The target is a bacterial pyridoxamine 5'-phosphate oxidase N-terminal domain-containing protein.

Target sequence: MLSMNEVYECLKSCGTYFLATDDNGQPRVRPFGTVNIFEGKLYIQTGKSKNVSKQIQKNARVEVCASKGPEWIRVEGELVRDDRREPKVDMLEHYPDLKKMYSADDENTEVLYFKNATATFYSFTAAPKVVKF

Starting minibinder sequence: MSEEEKNFSPEMRAALVEVVAAHDGSPYSDPEDLRQIRKGMRMFDAEYRRADPAERKELFAGLLIFLMQFEAFQDDPDAFLRMQAAVERLAASN

Computed backbone of the complex, before any changes:
């Protein structure tokens, strides 16, 4: 699959990406480090108690930015909370160190997937590449 | 210094001191987060002690992901940079 897998691999290779959210008109940005594909959707993880989670629940429109050397990616879209156990288990198996504070069976662990997303790949040497998912 | 803190490997203890200082210096510091940080870093230290150099590289990446979960490091750029530098110094000593 040309589209979502390429976005996943790019974000994974960057390690740290930055997630922007809306806080009642005030942009907020923070580092994030989790990304995974499950059931054909691109997931990220946080906790329901976090300010970022409350901001997303009020306005699901977000943007991610990450860079690696002379290249960078932006991903805009909507984040949708998925309360099922299975995507939480999958995320924690891919990032097992998070089990030090999260569990698929707790009331706090939160995974979200991108919906109606547009990813744009930038470099200094080529026209931007656009992927929608 | 508690007996628990004395039991950290020297490198991980140095990182813990810096991470705690970064957290406590933030307006987003939180006592429950501090407990979780200490608890998690003890678990990382146990893994660090038995890891070979290749395993340690992955461990440091996981430590950063774990620490990024805390509000002080998400909402205070200075705290984040201090925490990141501490993890990088730990990695550079290996």
């Amino acid at each position: 699959m040309l589209s979502m897998n390429e976005v996943y691999e790019c974000l994974k290779s960057c390690g740290t990406y930055f997630l922007a959210t809306d806080d009642n008109g005030q942009p907020r940005v923070r580092p994030f480090g989790t990304v995974n594909i499950f059931e054909g959707k691109l997931y990220i993880q946080t906790g329901k108690s976090k300010n970022v989670s409350k901001q997303i629940q009020k306005n699901a429109r977000v943007e991610v930015c990450a860079s690696k050397g002379p290249e960078w990616i932006r991903v805009e879209g909507e984040l949708v909370r998925d309360d099922r156990r299975e995507p939480k288990v999958d995320m924690l198996e891919h990032y097992p160190d998070l089990k030090k504070m999260y569990s698929a069976d707790d009331e706090n662990t939160e995974v979200l997937y991108f919906k109606n997303a547009t990813a744009t790949f930038y470099s200094f040497t080529a026209a931007p590449k656009v992927v929608k998912f | 210094m508690s007996e628990e803190e004395k039991n950290f490997s020297p490198e991980m203890r140095a990182a813990l001191v810096e991470v705690v200082a970064a957290h406590d210096g933030s307006p987003y510091s939180d006592p429950e987060d501090l407990r979780q940080i200490r608890k998690g870093m003890r678990m990382f230290d146990a893994e660090y002690r038995r890891a070979d150099p290749a395993e340690r590289k992955e461990l440091f990446a996981g430590l950063l992901i774990f620490l990024m979960q805390f509000e002080a490091f998400q909402d205070d750029p200075d705290a984040f940079l201090r925490m990141q530098a501490a993890v990088e110094r730990l990695a550079a000593s290996n």

All structures and binding effects described here are computational predictions, and none was measured experimentally.

The first candidate carries E71Q and scores far above the starting design. Binder E71 lies against target K50 and hydrogen-bonds to both the side chain and backbone of target N51. The glutamine keeps the backbone bond and rests against N51 instead of K50. This removes a negative charge with little change in shape, but the contacts do not explain so large a gain. The candidate becomes the parent, the best design so far, on which further replacements are made.

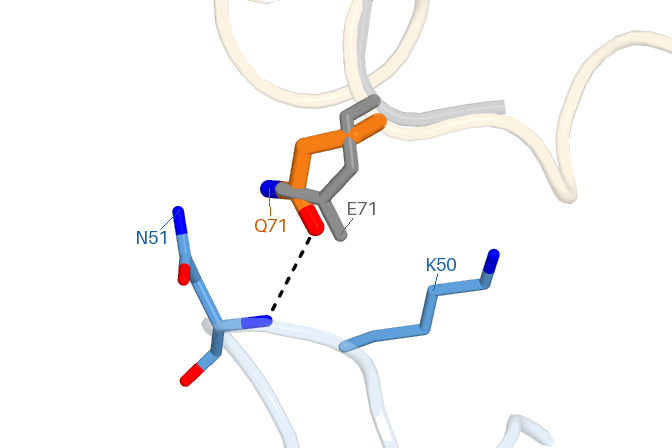
E71Q beside target K50 and N51, with the old side chain in gray, the new one in orange and target residues in blue. Here and below, any dashes link polar atoms that lie close in one sampled model; the description keeps to bonds found in a majority of the models.

Combining Q36E, Q69E and Q71E is predicted to be highly damaging. Binder position 36 stays at the fringe of the interface, near target M101. Glutamate at binder 69 keeps the hydrogen bond to target Y102 but loses the one to Q45, perhaps because a carboxylate cannot donate a hydrogen bond as an amide can. Binder E71 again leans on target K50. Three acidic groups arrive together, so the cost of each is unknown, and the parent is kept.

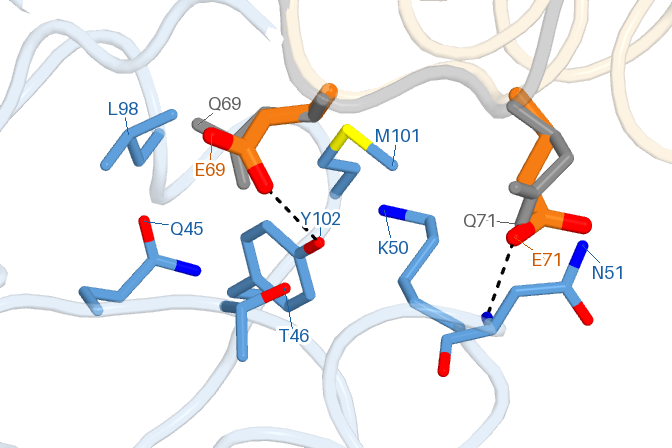
Q69E and Q71E among target Q45, K50, N51, M101 and Y102.

The calculation strongly disfavors D33W, M68V and Q71S together. In the parent, binder D33 forms a salt bridge with target K50, M68 touches target F32, and Q71 bonds to the backbone of target N51. The replacements remove the charge from the first and shorten the other two. The candidate cannot be placed reliably on the target, so its new contacts are unknown.

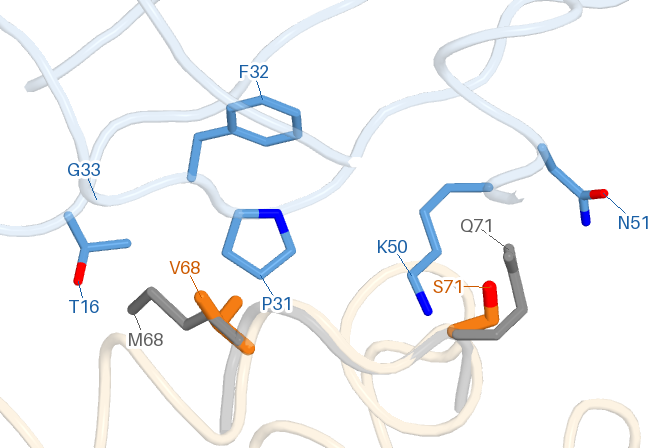
M68V and Q71S laid onto the parent's pose, near target P31, F32, K50 and N51.

A candidate with D33Y, F66I and M68N scores far below the parent. It gives up the acid that pairs with target K50, the aromatic ring lying against target K100 and M101, and the methionine beside target F32. Loss of charge pairing and nonpolar surface could both contribute, but the modelled complex is too uncertain to tell.

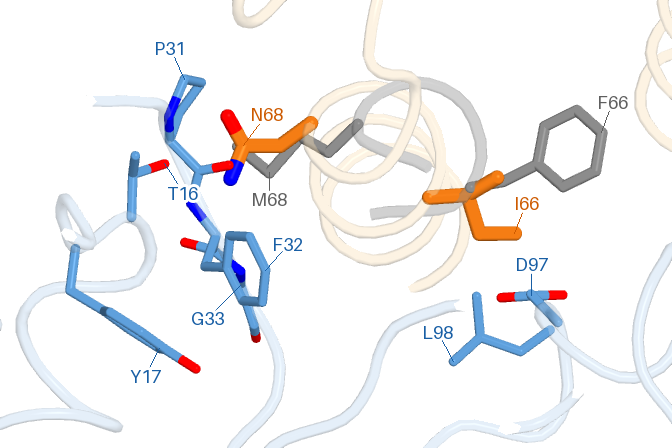
F66I and M68N superimposed on the parent's pose, with target P31, F32, D97 and L98.

F44D is expected to hurt considerably. The binder's phenylalanine covers target D97 and K100, both in a helix. Aspartate makes a salt bridge with K100 but also puts a negative charge next to D97. Elsewhere, binder E47 loses both its K100 bridge and its closeness to D97, while binder I65 gains contact with target G33. One salt bridge thus appears to be traded for another at the price of an aromatic contact.

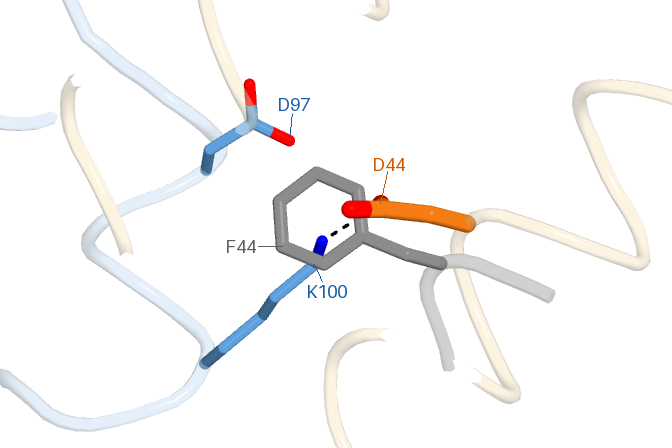
F44D next to target D97 and K100.

M68R is strongly disfavored by the calculation. The parent's methionine rests against F32 on a target strand, and no dependable arrangement emerges for the arginine candidate. A plausible inference is that a long, charged side chain is poorly accommodated on this largely nonpolar patch.

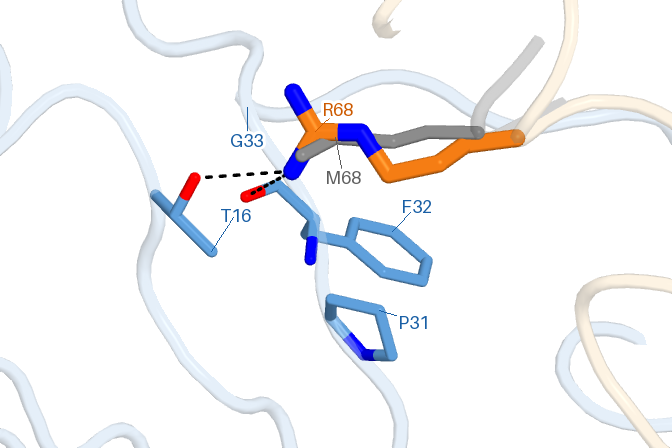
M68R with target T16, P31, F32 and G33.

Together, G40D, I65N and Q71S are predicted to be severely damaging. In the parent, G40 only grazes target K100, I65 nestles against target Y95 and L98, and Q71 engages target N51. Asparagine would put a polar group into the hydrophobic contact made by I65, while aspartate adds bulk and charge where there was no side chain. Either might matter, but the binder's placement is unresolved and no replacement is tested separately.

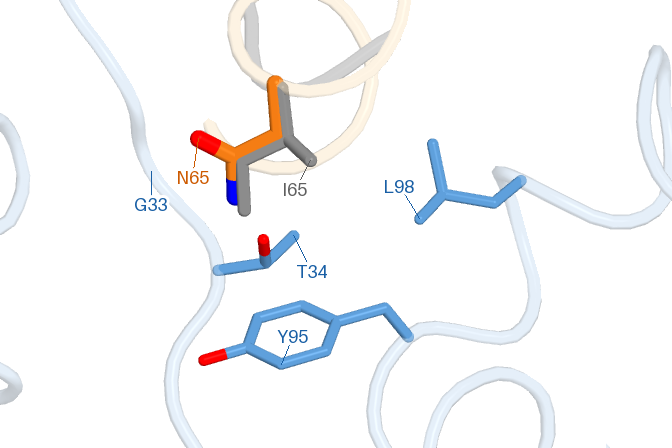
I65N laid onto the parent's pose, near target G33, T34, Y95 and L98.

With E47Q, the design scores far below the parent. Binder E47 has mixed surroundings, forming a salt bridge with target K100 while lying near the like-charged target D97. Glutamine removes that repulsion and still hydrogen-bonds to K100. The result suggests that attraction to the lysine is worth more than relief from the aspartate.

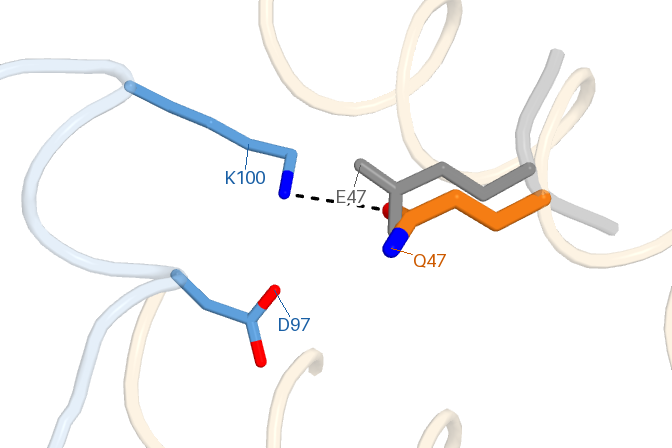
E47Q beside target D97 and K100.

The calculation disfavors F44S. Serine hydrogen-bonds to target K100 but cannot cover D97 and K100 as the ring does, and a new contact between binder I65 and target G33 does not compensate. Both small polar replacements at binder 44 therefore point to the value of broad surface contact. Serine may cost less than aspartate because it brings no negative charge toward target D97.

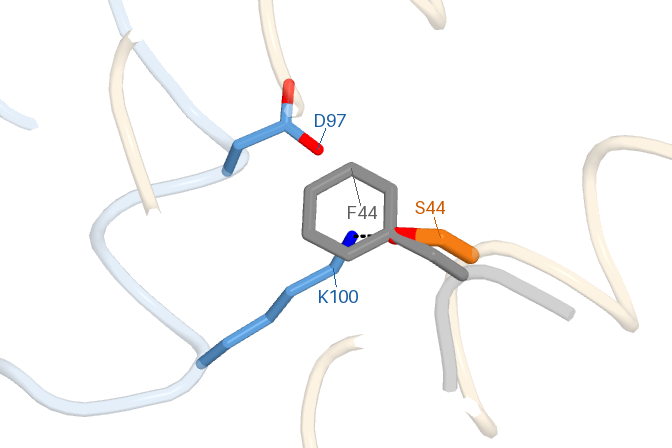
F44S with target D97 and K100.

F66Y is expected to hurt. Both rings lie against target K100 and M101, so the contacts do not account for the difference. The added hydroxyl may be awkward to accommodate against a methionine and the hydrocarbon stem of a lysine.

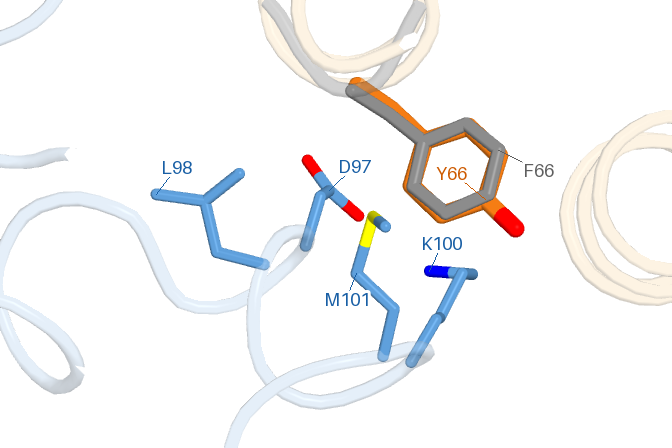
F66Y near target D97, L98, K100 and M101.

The Q69S candidate scores below the parent. Binder Q69 hydrogen-bonds to target Q45 and Y102, makes a backbone hydrogen bond with K50, and fits against L98, M101 and Y102. Serine retains only the backbone bond and nonpolar contact with Y102, although binder Q36 now settles against target M101. The shorter side chain probably lacks the reach to satisfy this partly polar, partly hydrophobic site.

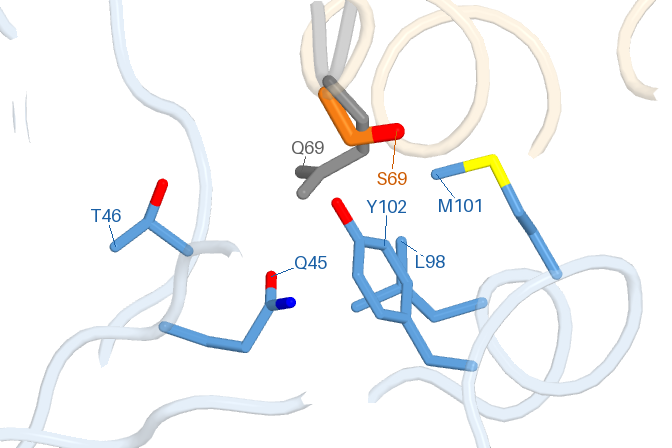
Q69S among target Q45, T46, L98, M101 and Y102.

M43G is predicted to be damaging. The binder's methionine lies along target K100, which glycine scarcely reaches. The loss may reflect reduced cover for the lysine, and glycine's flexibility could also destabilize the binder's third helix.

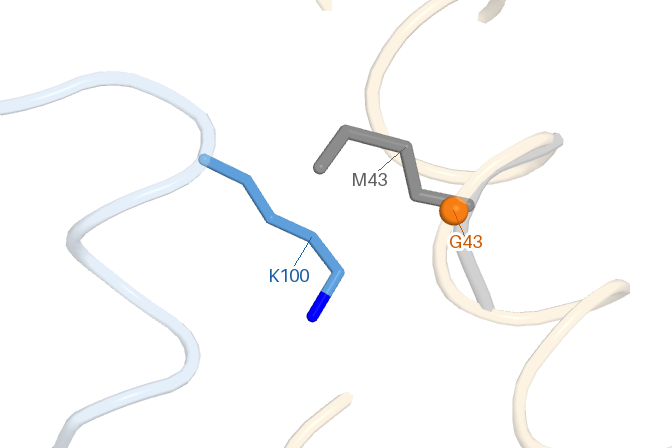
M43G beside target K100.

Introducing F44K, G62S and Q69R at once is expected to hurt greatly. Lysine displaces the ring beside target D97 and K100, serine adds a side chain where the binder just brushes D97, and arginine replaces the amide bonded to target Q45 and Y102. No trustworthy complex results, so repulsion from K100 and crowding around binder 69 remain only possibilities.

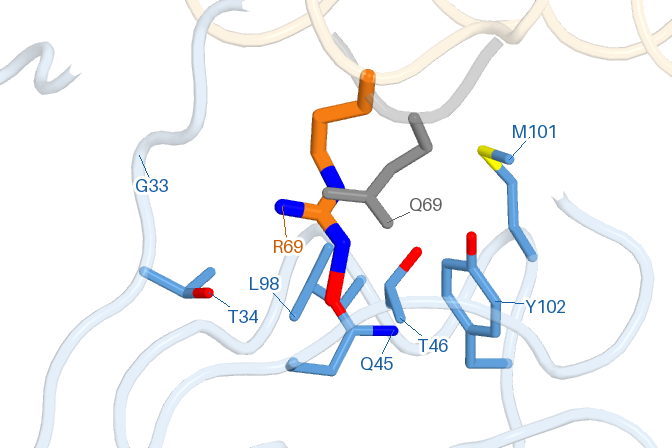
Q69R with target Q45, T46, L98, M101 and Y102.

M68F scores far below the parent, which still carries only E71Q. Where the methionine touches target F32, phenylalanine meets T16, P31, F32 and G33, so wider contact does not ensure a better design. Taken with M68R, this suggests that the site suits a side chain that is both nonpolar and flexible, and that a rigid ring may disturb the fit.

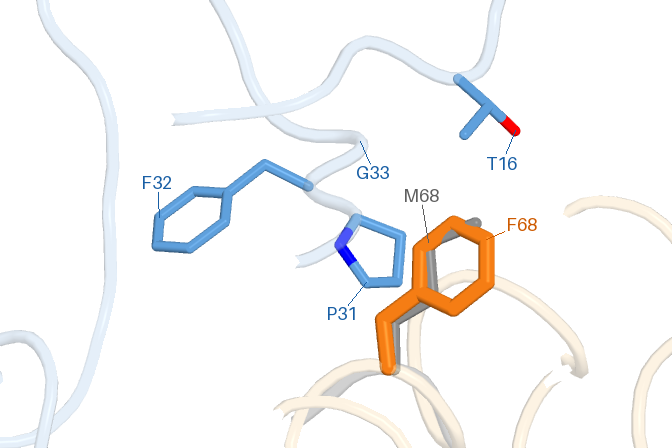
M68F against target T16, P31, F32 and G33.

P77L is predicted to be advantageous, and this candidate becomes the parent. Neither residue makes a persistent contact with the target, although binder I65 gains one with target G33. That contact also appears with F44D and F44S, so it is not a sufficient explanation. The benefit may be indirect, with removal of proline's backbone constraint letting the binder's sixth helix settle differently.

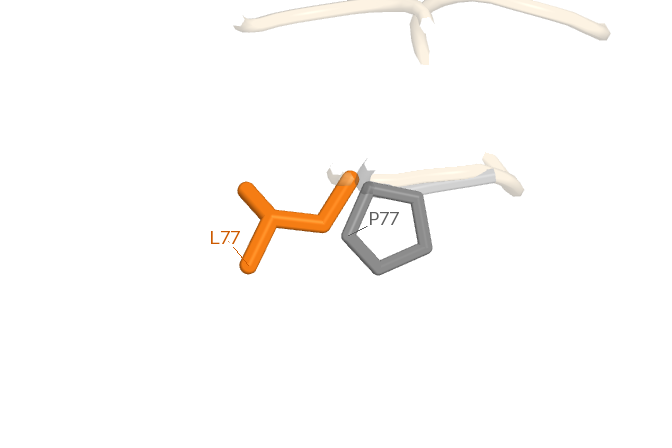
P77L, with no target residue close enough to be drawn.

The calculation favors the combination of S9A, Q71E and L81F, and all three are carried forward. Binder position 9, in a loop, has no lasting target contact before or after. Q71 only skims target N51 in the parent, whereas the restored glutamate rests against it and forms a hydrogen bond. Binder F81 reaches target F18, which leucine did not, and binder L77 now meets target P31. An extended hydrophobic patch is a reasonable explanation, but no single replacement can be credited.

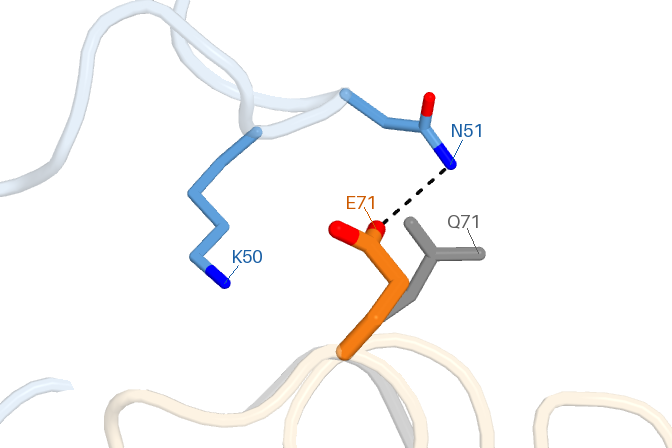
Q71E near target K50 and N51.

A candidate bearing F66Y, Q69D and F80L scores far below this new parent. Binder Y66 still touches target K100 and M101, and L80 still touches target P31. Aspartate at binder 69 gains a salt bridge with target K50 but loses Q45 and L98. Binder M68 also parts from target F32 and G33, and L77 from P31. F66Y was disfavored alone in an earlier parent, and these lost contacts may add to its cost.

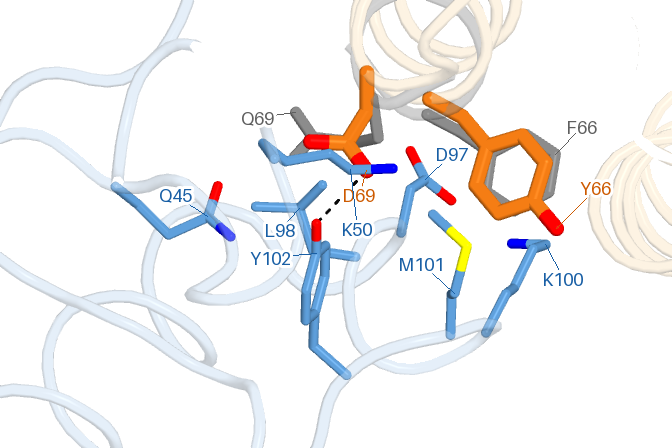
Q69D and F66Y among target Q45, K50, L98, K100, M101 and Y102.

L64F, Q69R and E71D are jointly predicted to be highly damaging. Binder position 64 remains marginal to target T16. Arginine at binder 69 hydrogen-bonds to target T46 in place of Q45 and Y102. The shorter acid at binder 71 leaves target N51 for a salt bridge with K50, and binder D75 also loses its bond to N51. The new polar contacts apparently cannot replace the old network, though the individual effects are not separable.

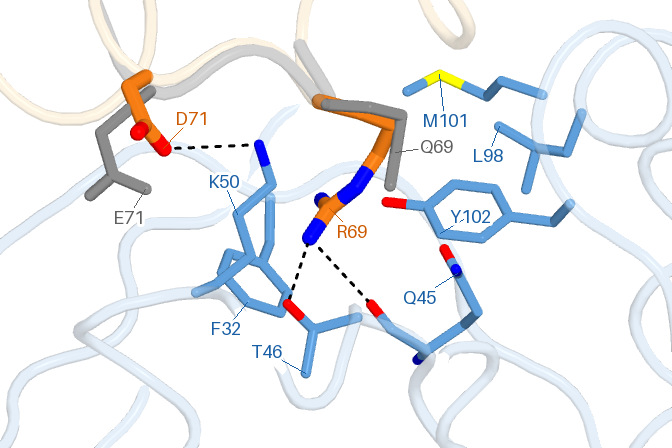
Q69R and E71D with target Q45, T46, K50, L98, M101 and Y102.

The best design overall is the parent produced by S9A, Q71E and L81F, and it scores far above the start with a confidently predicted interface. Because position 71 has returned to glutamate, it differs from the start only by S9A, P77L and L81F.

Final minibinder sequence: MSEEEKNFAPEMRAALVEVVAAHDGSPYSDPEDLRQIRKGMRMFDAEYRRADPAERKELFAGLLIFLMQFEAFQDDLDAFFRMQAAVERLAASN

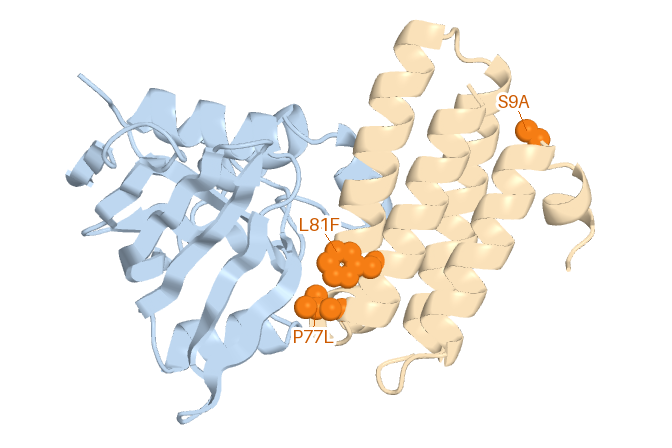
The whole final complex, with the target in pale blue, the binder in pale orange and side chains that differ from the start as orange spheres.

The predictions favor a binder that surrounds the target's helical stretch from D97 to M101 with nonpolar side chains: methionine at binder 43, phenylalanine at 44 and 66, and isoleucine at 65, although the last is never varied alone. Glutamate at binder 47 is preferred as a partner for target K100, despite the nearby D97. At binder 69, glutamine best combines reach with hydrogen bonding to target Q45 and Y102. Binder E71 and D75 engage target N51, but the choice between glutamate and glutamine at 71 is unsettled and may depend on context.

Along the target's strands, the predictions favor flexible methionine at binder 68 against F32, and the best design places binder L77 and F80 against P31 and binder F81 against F18. They disfavor small polar residues at binder 44, glycine at 43, a neutral amide at 47, a ring hydroxyl at 66, arginine or phenylalanine at 68, and serine at 69. Charged residues at 69 appear only in combinations, all strongly disfavored. Every candidate that gains a salt bridge while giving up established nonpolar contacts or hydrogen bonds scores far below its parent.